# Reading an antibody interface with a bacterial DNA repair protein

The target, a bacterial DNA repair protein: MAYNIDKKLKELQFERKQVLQHLMQLDESIRTLKQAIRLLQEERDIIEHNTSTFTYRRKYKLFKGKIRKYIVQIMRETPYKSFTIAEITRCIFDIEENTDKPSDKHLDSVRKQLNEFHKRGWVTRTELKRGEVYWQWKI

The starting antibody Fv: VH: QVQLVQSGAEVKKPGSSVKVSCKASGGSFSTFSIHWVRQAPGQGLEWIGRIFAFLGIINYNQKFKGRATITADKSTSTAYMELSSLRSEDTAVYYCARLSATYGSYFAYWGQGTLVTVSS VL: QIQLTQSPSSLSASVGDRVTITCSASSSVKYIYWYQQKPGKAPKAWIYYTDELVSGVPSRFSGSGSGTDYTLTISSLQPEDFATYYCQQQSSSLRTFGGGTKVEIK

Modelled complex:
Amino acid sequence: MAYNIDKKLKELQFERKQVLQHLMQLDESIRTLKQAIRLLQEERDIIEHNTSTFTYRRKYKLFKGKIRKYIVQIMRETPYKSFTIAEITRCIFDIEENTDKPSDKHLDSVRKQLNEFHKRGWVTRTELKRGEVYWQWKI
Amino acid sequence: QVQLVQSGAEVKKPGSSVKVSCKASGGSFSTFSIHWVRQAPGQGLEWIGRIFAFLGIINYNQKFKGRATITADKSTSTAYMELSSLRSEDTAVYYCARLSATYGSYFAYWGQGTLVTVSS
Amino acid sequence: QIQLTQSPSSLSASVGDRVTITCSASSSVKYIYWYQQKPGKAPKAWIYYTDELVSGVPSRFSGSGSGTDYTLTISSLQPEDFATYYCQQQSSSLRTFGGGTKVEIK
């Protein structure tokens, strides 16, 4: 019975370690944008598990690739440029060789991603007097 | 304002290669494709290929695959098109072009053209 | 590969005439683009997305069509419209041009 207490302690220590690992994985997901442009190709099993099964793929494929990666690539290439949603969307279309006219759904998809980046503090959003909205990478 | 300035005219012998340059100014070189289009004397336009320099994405018209090589130097904002194993039918004006950023997917900006003459 | 056939290959018309140029695709395309080219100069974009005028193009120009059959129309030909006109399509990773239509002023 004395050995049962030692085993229970080790079990609790193992559970604590697993909770800490989960928290570290969440922290690393939060830090993904610092490394999202780790020259572009770094994928994580957690992000791929969460994003690829949940986000868009089930109903419509608006873009061939992941727009999150495209937006980061575009904005890092010109880090001091402010962009409109239309400019970013057309740059993505050029990357994908998509010769169609961008739809409102394409523009909305880019807008949603930029809003998410803004909520996380990674981009600035500036609204001018005439209602024009510009986005810039925050570093 | 976007400007595309090409290298000068060239006279080449059959079987040789030519490399035409296209220097971009007044816009973001890396975030839009540079395209290559040629025009034989008295004839129509023919798309050769394009490069998206930032990502190294290159696409060729199948007709030129194996003979055309498109490259870019981001530090000088210059794209290049090299055509090997030249024949007399490769005599043409070679243009570089870039798409409009804001007004659809058409060639809004063109270089002045580079005449390449292939003769024996 | 989609081939574009322009008709006619050349035409002569008087100032003030209505001119129609056709562009036929070997299979359905979504949009046709038009370029104007004058001798010794690079082409200029003229009409995009089938029917939208590039900024600065005179309103006497119009584009129409769908599927495989497209047209460029000049409602009242002017001396500065003397040029060769090319149609273009850009389906999936390949861009092709028509053979051109040369417009000559009588």
């Amino acid at each position: 019975m004395a050995y049962n207490i030692d085993k229970k302690l080790k079990e609790l220590q193992f559970e604590r370690k697993q909770v800490l690992q989960h928290l570290m994985q969440l922290d690393e997901s939060i830090r993904t944008l610092k490394q999202a442009i780790r020259l572009l190709q770094e994928e994580r099993d957690i992000i791929e598990h969460n994003t690829s099964t949940f986000t868009y793929r089930r109903k419509y494929k608006l873009f061939k690739g992941k727009i999150r990666k495209y937006i980061v690539q575009i904005m890092r290439e010109t880090p001091y440029k402010s962009f409109t949603i239309a400019e970013i969307t057309r740059c993505i279309f050029d990357i994908e060789e998509n010769t169609d006219k961008p739809s409102d759904k394409h523009l909305d998809s880019v807008r949603k991603q930029l809003n998410e980046f803004h909520k996380r503090g990674w981009v600035t959003r500036t609204e001018l007097k005439r209602g024009e909205v510009y986005w810039q990478w925050k570093i | 304002q976007v400007q595309l300035v090409q290298s000068g005219a060239e006279v080449k012998k059959p079987g040789s290669s030519v490399k035409v340059s296209c220097k971009a100014s007044g816009g973001s070189f890396s975030t839009f494709s540079i395209h290559w289009v040629r025009q034989a004397p008295g004839q129509g336009l023919e798309w050769i290929g394009r490069i998206f320099a930032f990502l190294g994405i290159i696409n060729y018209n199948q007709k030129f695959k194996g003979r055309a090589t498109i490259t870019a130097d981001k530090s000088t904002s210059t794209a290049y098109m090299e055509l090997s194993s030249l024949r007399s039918e490769d005599t043409a004006v070679y243009y570089c072009a870039r798409l409009s950023a804001t007004y659809g997917s058409y060639f809004a900006y063109w270089g002045q053209g580079t005449l390449v003459t292939v003769s024996s | 590969q989609i081939q574009l056939t322009q008709s006619p290959s050349s035409l002569s018309a008087s100032v003030g005439d209505r001119v129609t140029i056709t562009c036929s695709a070997s299979s359905s395309v979504k949009y046709i683009y038009w370029y104007q080219q004058k001798p010794g100069k690079a082409p200029k974009a003229w009409i995009y997305y089938t029917d939208e005028l590039v900024s600065g193009v005179p309103s006497r120009f119009s584009g129409s069509g769908s599927g495989t059959d497209y047209t460029l129309t000049i409602s009242s030909l002017q001396p500065e419209d003397f040029a060769t006109y090319y149609c273009q399509q850009q389906s999936s990773s390949l861009r092709t041009f028509g053979g051109g239509t040369k417009v000559e002023i009588k």

The site combines helical target residues, including E77, R90, D94 and I95, with a loop carrying E97, T99, D100 and K101. The antibody's heavy chain (HC) mostly meets the helices, and its light chain (LC) the loop. Numbering is sequential along each chain, and the parent sequence is the best design at each point. All structures here are modeled, so read every effect on binding as a prediction, not a measurement.

## The acidic side chains at target D94, E97 and D100

Q: HC S33 hydrogen-bonds to target D94, and LC K30 lies against target D100 in a salt bridge. What does HC S33T/LC K30Y do?

A: The pair is predicted to weaken binding, and the parent sequence stays. The candidate cannot be placed reliably on the target, so its contacts are unknown, and this result cannot separate the two substitutions.

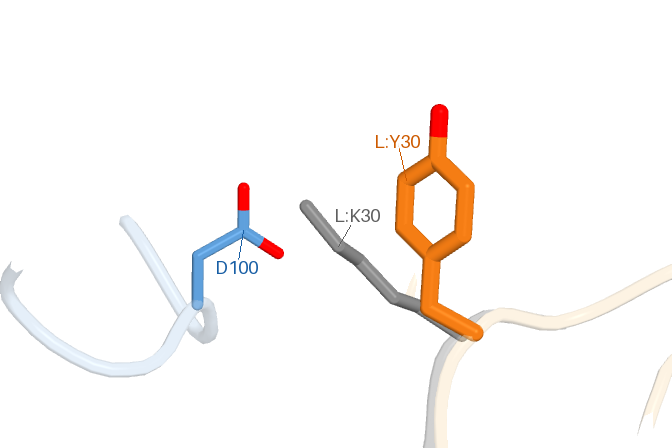
LC K30Y is overlaid on the earlier pose near target D100, with the old side chain gray, the new one orange and the target blue. In every panel, a dashed line is a polar contact in that particular model; the text follows the consensus of the predictions, so the two can differ.

Q: HC R50 forms salt bridges with target D94 and E97 and hydrogen-bonds to the D94 backbone, while HC G104 grazes target R90. How does HC R50W/G104W fare?

A: Computed binding goes down, and neither substitution is kept. The pose is uncertain, but tryptophan cannot supply arginine's positive charge, which plausibly contributes.

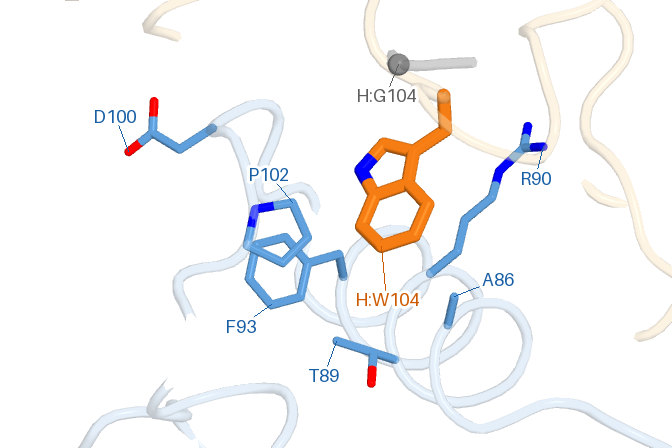
HC G104W is shown with target A86, T89, R90, F93, D100 and P102.

Q: What happens with LC K30Y alone, which replaces the lysine paired with target D100?

A: It is predicted to be deleterious by itself and is dropped. No dependable pose emerges, though the likely cost is the salt bridge, which a neutral tyrosine cannot form.

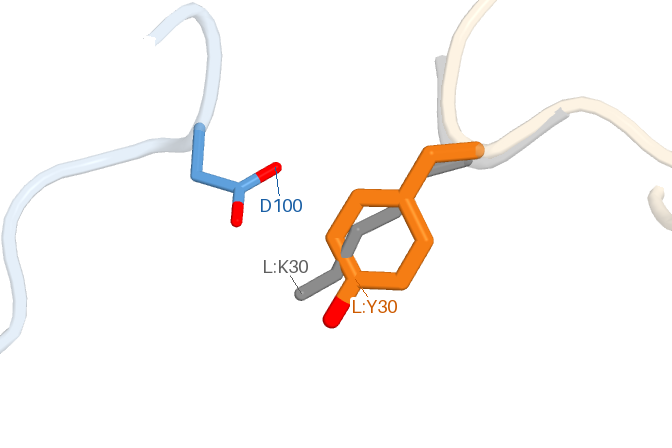
LC K30Y is laid onto the earlier pose beside target D100.

## The patch around target T78, the R90 helix and the loop edge

Q: HC T31 only brushes target E77, T78, C91 and D94, and LC S92 has no lasting contact. What follows from HC T31I/LC S92G?

A: This candidate is predicted to strengthen binding greatly and becomes the parent sequence. HC I31 nestles against target E77, T78 and F83, while LC G92 skims target E97 and T99. LC Y31 gains contact with target D100, and the backbone hydrogen bonds from HC S33 to target D94 and LC Q90 to target T99 disappear. Better nonpolar packing by isoleucine is a reasonable explanation, but neither substitution is tested alone.

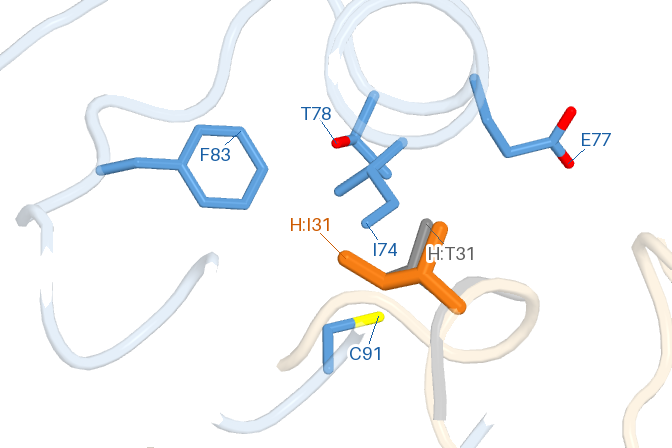
HC T31I is shown among target I74, E77, T78, F83 and C91, with the old binder laid onto the new pose.

Q: HC G104 has no side chain and scarcely reaches target R90. What does HC G104W do on its own?

A: It is computed to be unfavorable, so glycine stays. The tryptophan does rest against target R90, but LC Y49 loses its hydrogen bond to that arginine, and HC T102 loses contact with target E87. The bulky ring seems to disturb more than it adds.

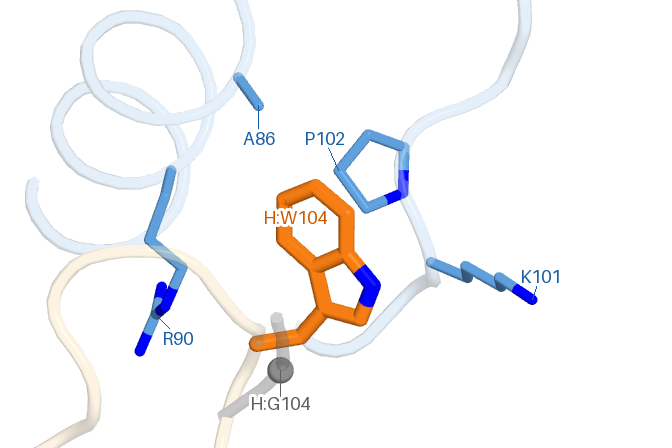
HC G104W appears with target A86, R90, K101 and P102.

Q: HC T102 sits against target E87, and LC G92 lightly touches target E97 and T99. How does HC T102I/LC G92Y compare?

A: The pair is predicted to be neutral and is not adopted. Both new side chains make much the same contacts as the old, suggesting that their extra bulk finds little use. The HC S33 hydrogen bond and HC R50 salt bridge to target D94 are lost without an evident net cost.

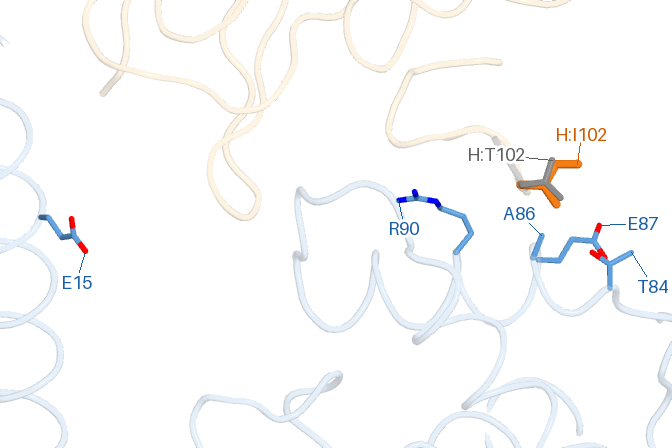
HC T102I is drawn with target E15, T84, A86, E87 and R90.

Q: LC S55 has no steady partner on the target, and LC G92 skims target E97 and T99. What about LC S55K/G92Y?

A: Computed binding stays about level, and the parent sequence stands. LC K55 finds no partner either. LC Y92 now leans on target E97 while LC S93 gives up that contact, so one may simply replace the other.

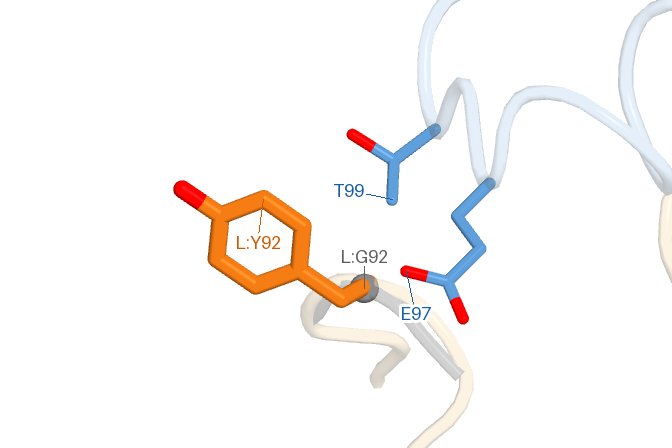
LC G92Y is shown near target E97 and T99, with the old binder laid onto the new pose.

Q: HC Y103 makes marginal contact with target R90, and LC Q90 rests on target T99. What is the effect of HC Y103E/LC Q90H?

A: The substitutions are predicted to be harmless but bring no gain, and are left behind. HC E103 forms no steady contact, although its charge would complement target R90, and LC H90 still meets target T99. HC T102 picks up target A86, while LC S93 trades packing for a hydrogen bond with target E97. These small shifts apparently balance out.

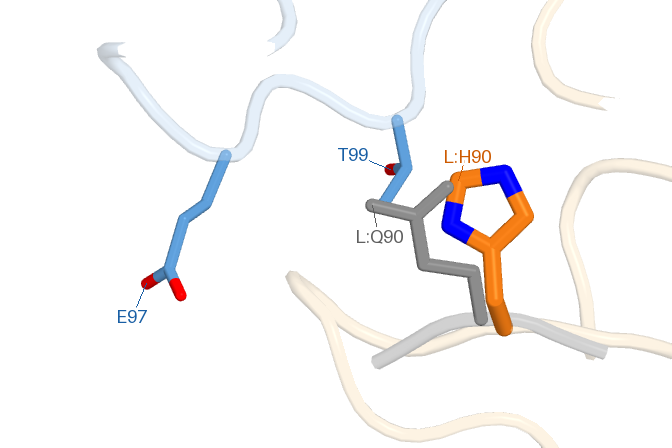
LC Q90H is drawn beside target E97 and T99.

Q: HC S28 lies against target T78. What does HC S28L change?

A: The predicted effect is neutral, so serine remains. Leucine reaches target K81 as well as T78, and LC Y49 gains a hydrogen bond to the backbone of target D100. The contacts do not explain why these additions bring no benefit.

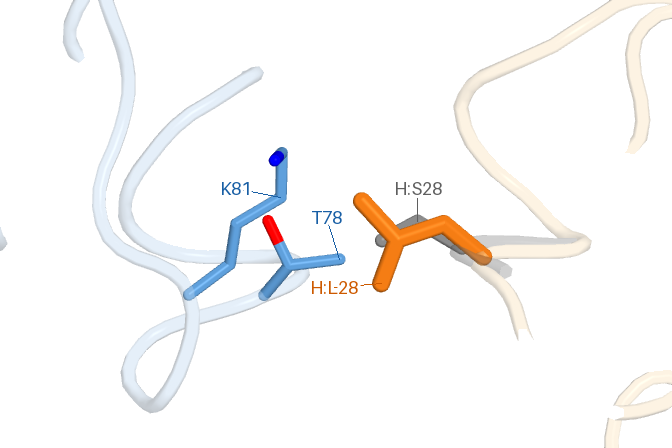
HC S28L appears with target T78 and K81, the old binder laid onto the new pose.

Q: LC G92 sits at the fringe of target E97 and T99. How does LC G92M fare?

A: Computed binding hardly moves, and glycine is retained. Methionine touches the same residues just as faintly, while the HC S33 hydrogen bond and HC R50 salt bridge to target D94 drop out. Together with the tyrosine candidates, this suggests that a large side chain has little to gain here.

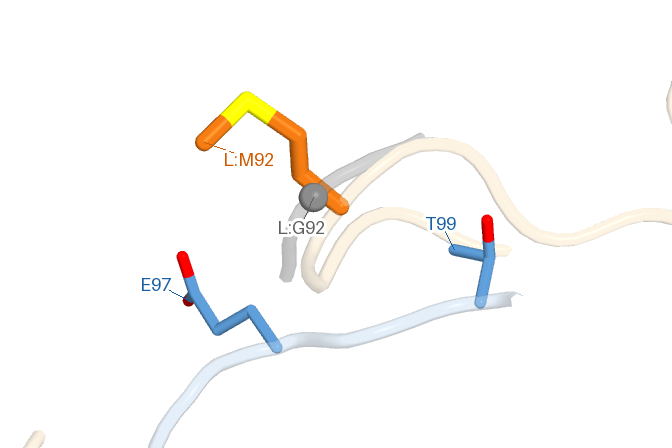
LC G92M is shown next to target E97 and T99.

## The helical face from target A86 to I95

Q: HC T102 contacts target E87. What happens with HC T102A?

A: This substitution is predicted to be neutral and is not carried forward. Alanine fits against target A86 and E87. Since isoleucine is also tolerated, within a pair, the threonine hydroxyl probably matters little.

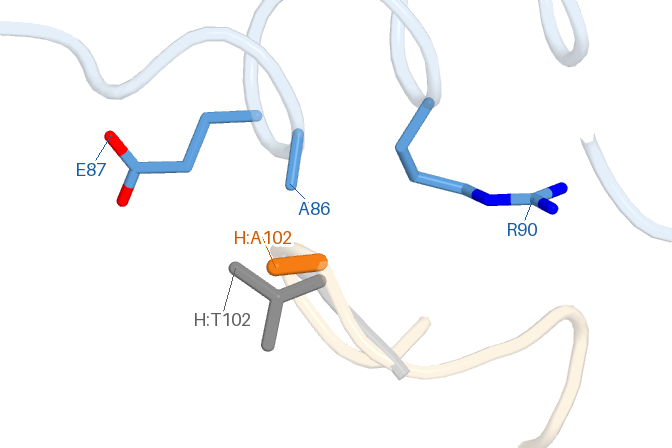
HC T102A is shown with target A86, E87 and R90, the old binder laid onto the new pose.

Q: LC Y49 hydrogen-bonds to target R90 and lies against target K101. What does LC Y49D do beside these basic residues?

A: It is predicted to be very harmful, and tyrosine stays. The candidate has no trustworthy pose to inspect. Aspartate has a complementary charge, but it is probably too short to replace the hydrogen bond, and it lacks the ring's packing surface.

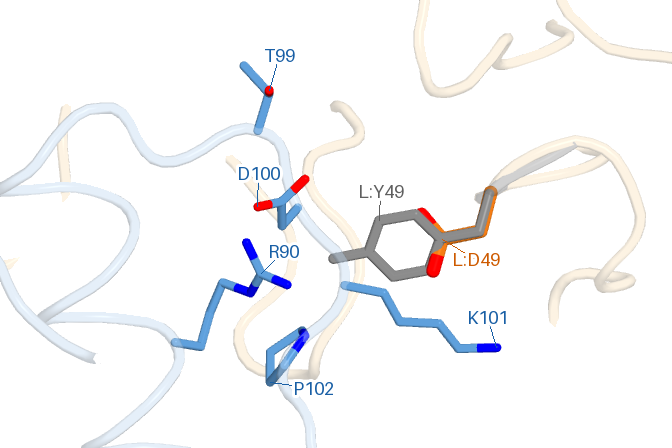
LC Y49D is overlaid on the earlier pose with target R90, T99, D100, K101 and P102.

Q: HC S105 just grazes target R90. What comes of HC S105P?

A: Computed binding goes up, and this candidate becomes the parent sequence. Proline settles against target R90, and its ring may also stiffen the antibody loop in a suitable shape. The gain comes despite losing the HC S33 hydrogen bond and HC R50 salt bridge to target D94, along with the contact between HC T102 and target E87.

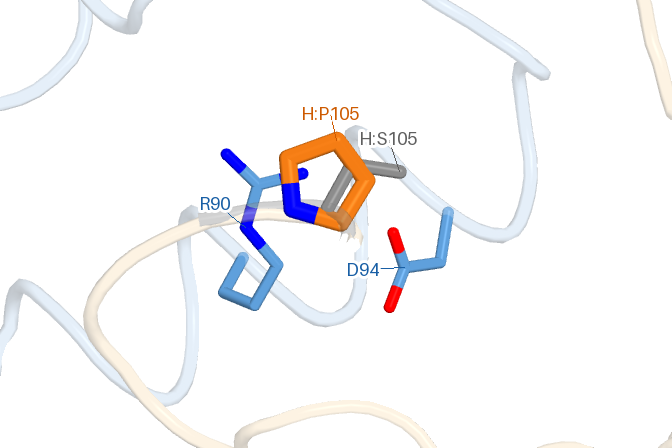
HC S105P is drawn with target R90 and D94.

Q: HC F52 lies across target D94 and I95, and HC S100 brushes target R90. How does HC F52I/S100D compare?

A: The pair is predicted to be beneficial and is kept. HC I52 covers the same residues, and HC D100 still only brushes target R90. Target D94 regains its hydrogen bond with HC S33 and its salt bridge with HC R50, which also bonds to its backbone. The smaller isoleucine may leave room for these bonds, or aspartate may favor the nearby positive charge, but their contributions cannot be separated.

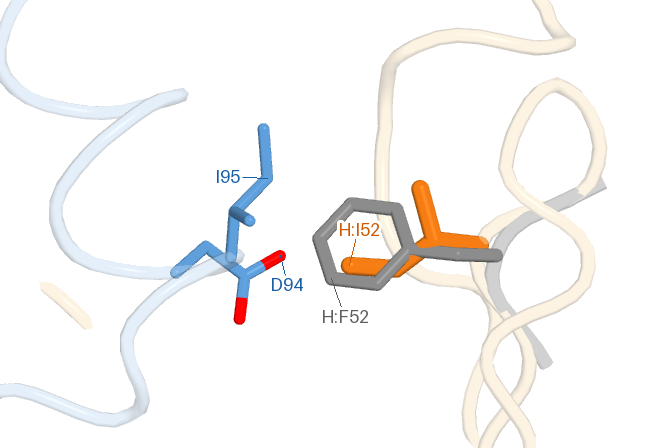
HC F52I is shown against target D94 and I95.

## The whole interface

That last candidate is the best overall. It carries HC T31I/F52I/S100D/S105P and LC S92G, and is predicted to bind far better than the start.

Its sequence: VH: QVQLVQSGAEVKKPGSSVKVSCKASGGSFSIFSIHWVRQAPGQGLEWIGRIIAFLGIINYNQKFKGRATITADKSTSTAYMELSSLRSEDTAVYYCARLDATYGPYFAYWGQGTLVTVSS VL: QIQLTQSPSSLSASVGDRVTITCSASSSVKYIYWYQQKPGKAPKAWIYYTDELVSGVPSRFSGSGSGTDYTLTISSLQPEDFATYYCQQQSGSLRTFGGGTKVEIK

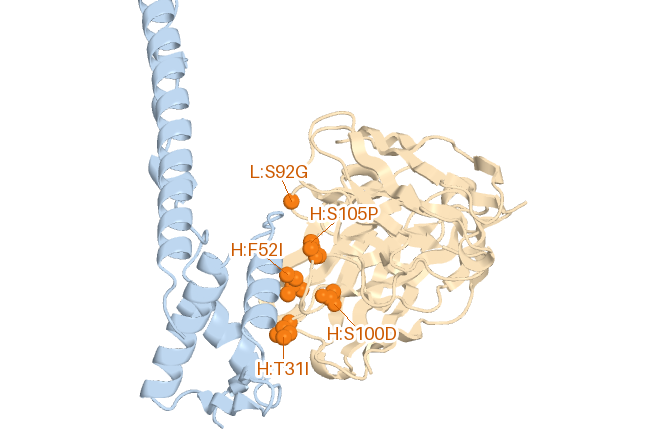
The final complex shows the target in pale blue and the binder in pale orange, with side chains that differ from the start as orange spheres.

Along the helices, the predictions favor nonpolar side chains that fit closely. HC I31 covers target I74, E77, T78 and F83; HC I52, F54 and L55 gather around target I95; and HC P105 meets target R90. Of the retained substitutions, only the proline is tested alone.

The favored design also gives the target's charges partners that can reach them: HC R50 for target D94 and E97, HC K74 for target E77, LC K30 for target D100 and LC E52 for target K101. Hydroxyl-bearing side chains add hydrogen bonds, from HC S30 to target E77, HC S33 to target D94 and LC Y49 to target R90.

The predictions argue against an aromatic residue in place of LC K30, probably also HC R50, against tryptophan at HC G104, and especially against aspartate at LC Y49. The substitutions tried at HC S28, T102 and Y103 and at LC S55, Q90 and G92, several only in pairs, leave computed binding about the same. An extra contact or a matching charge is not enough by itself, so judge each side chain by what it reaches and what it displaces.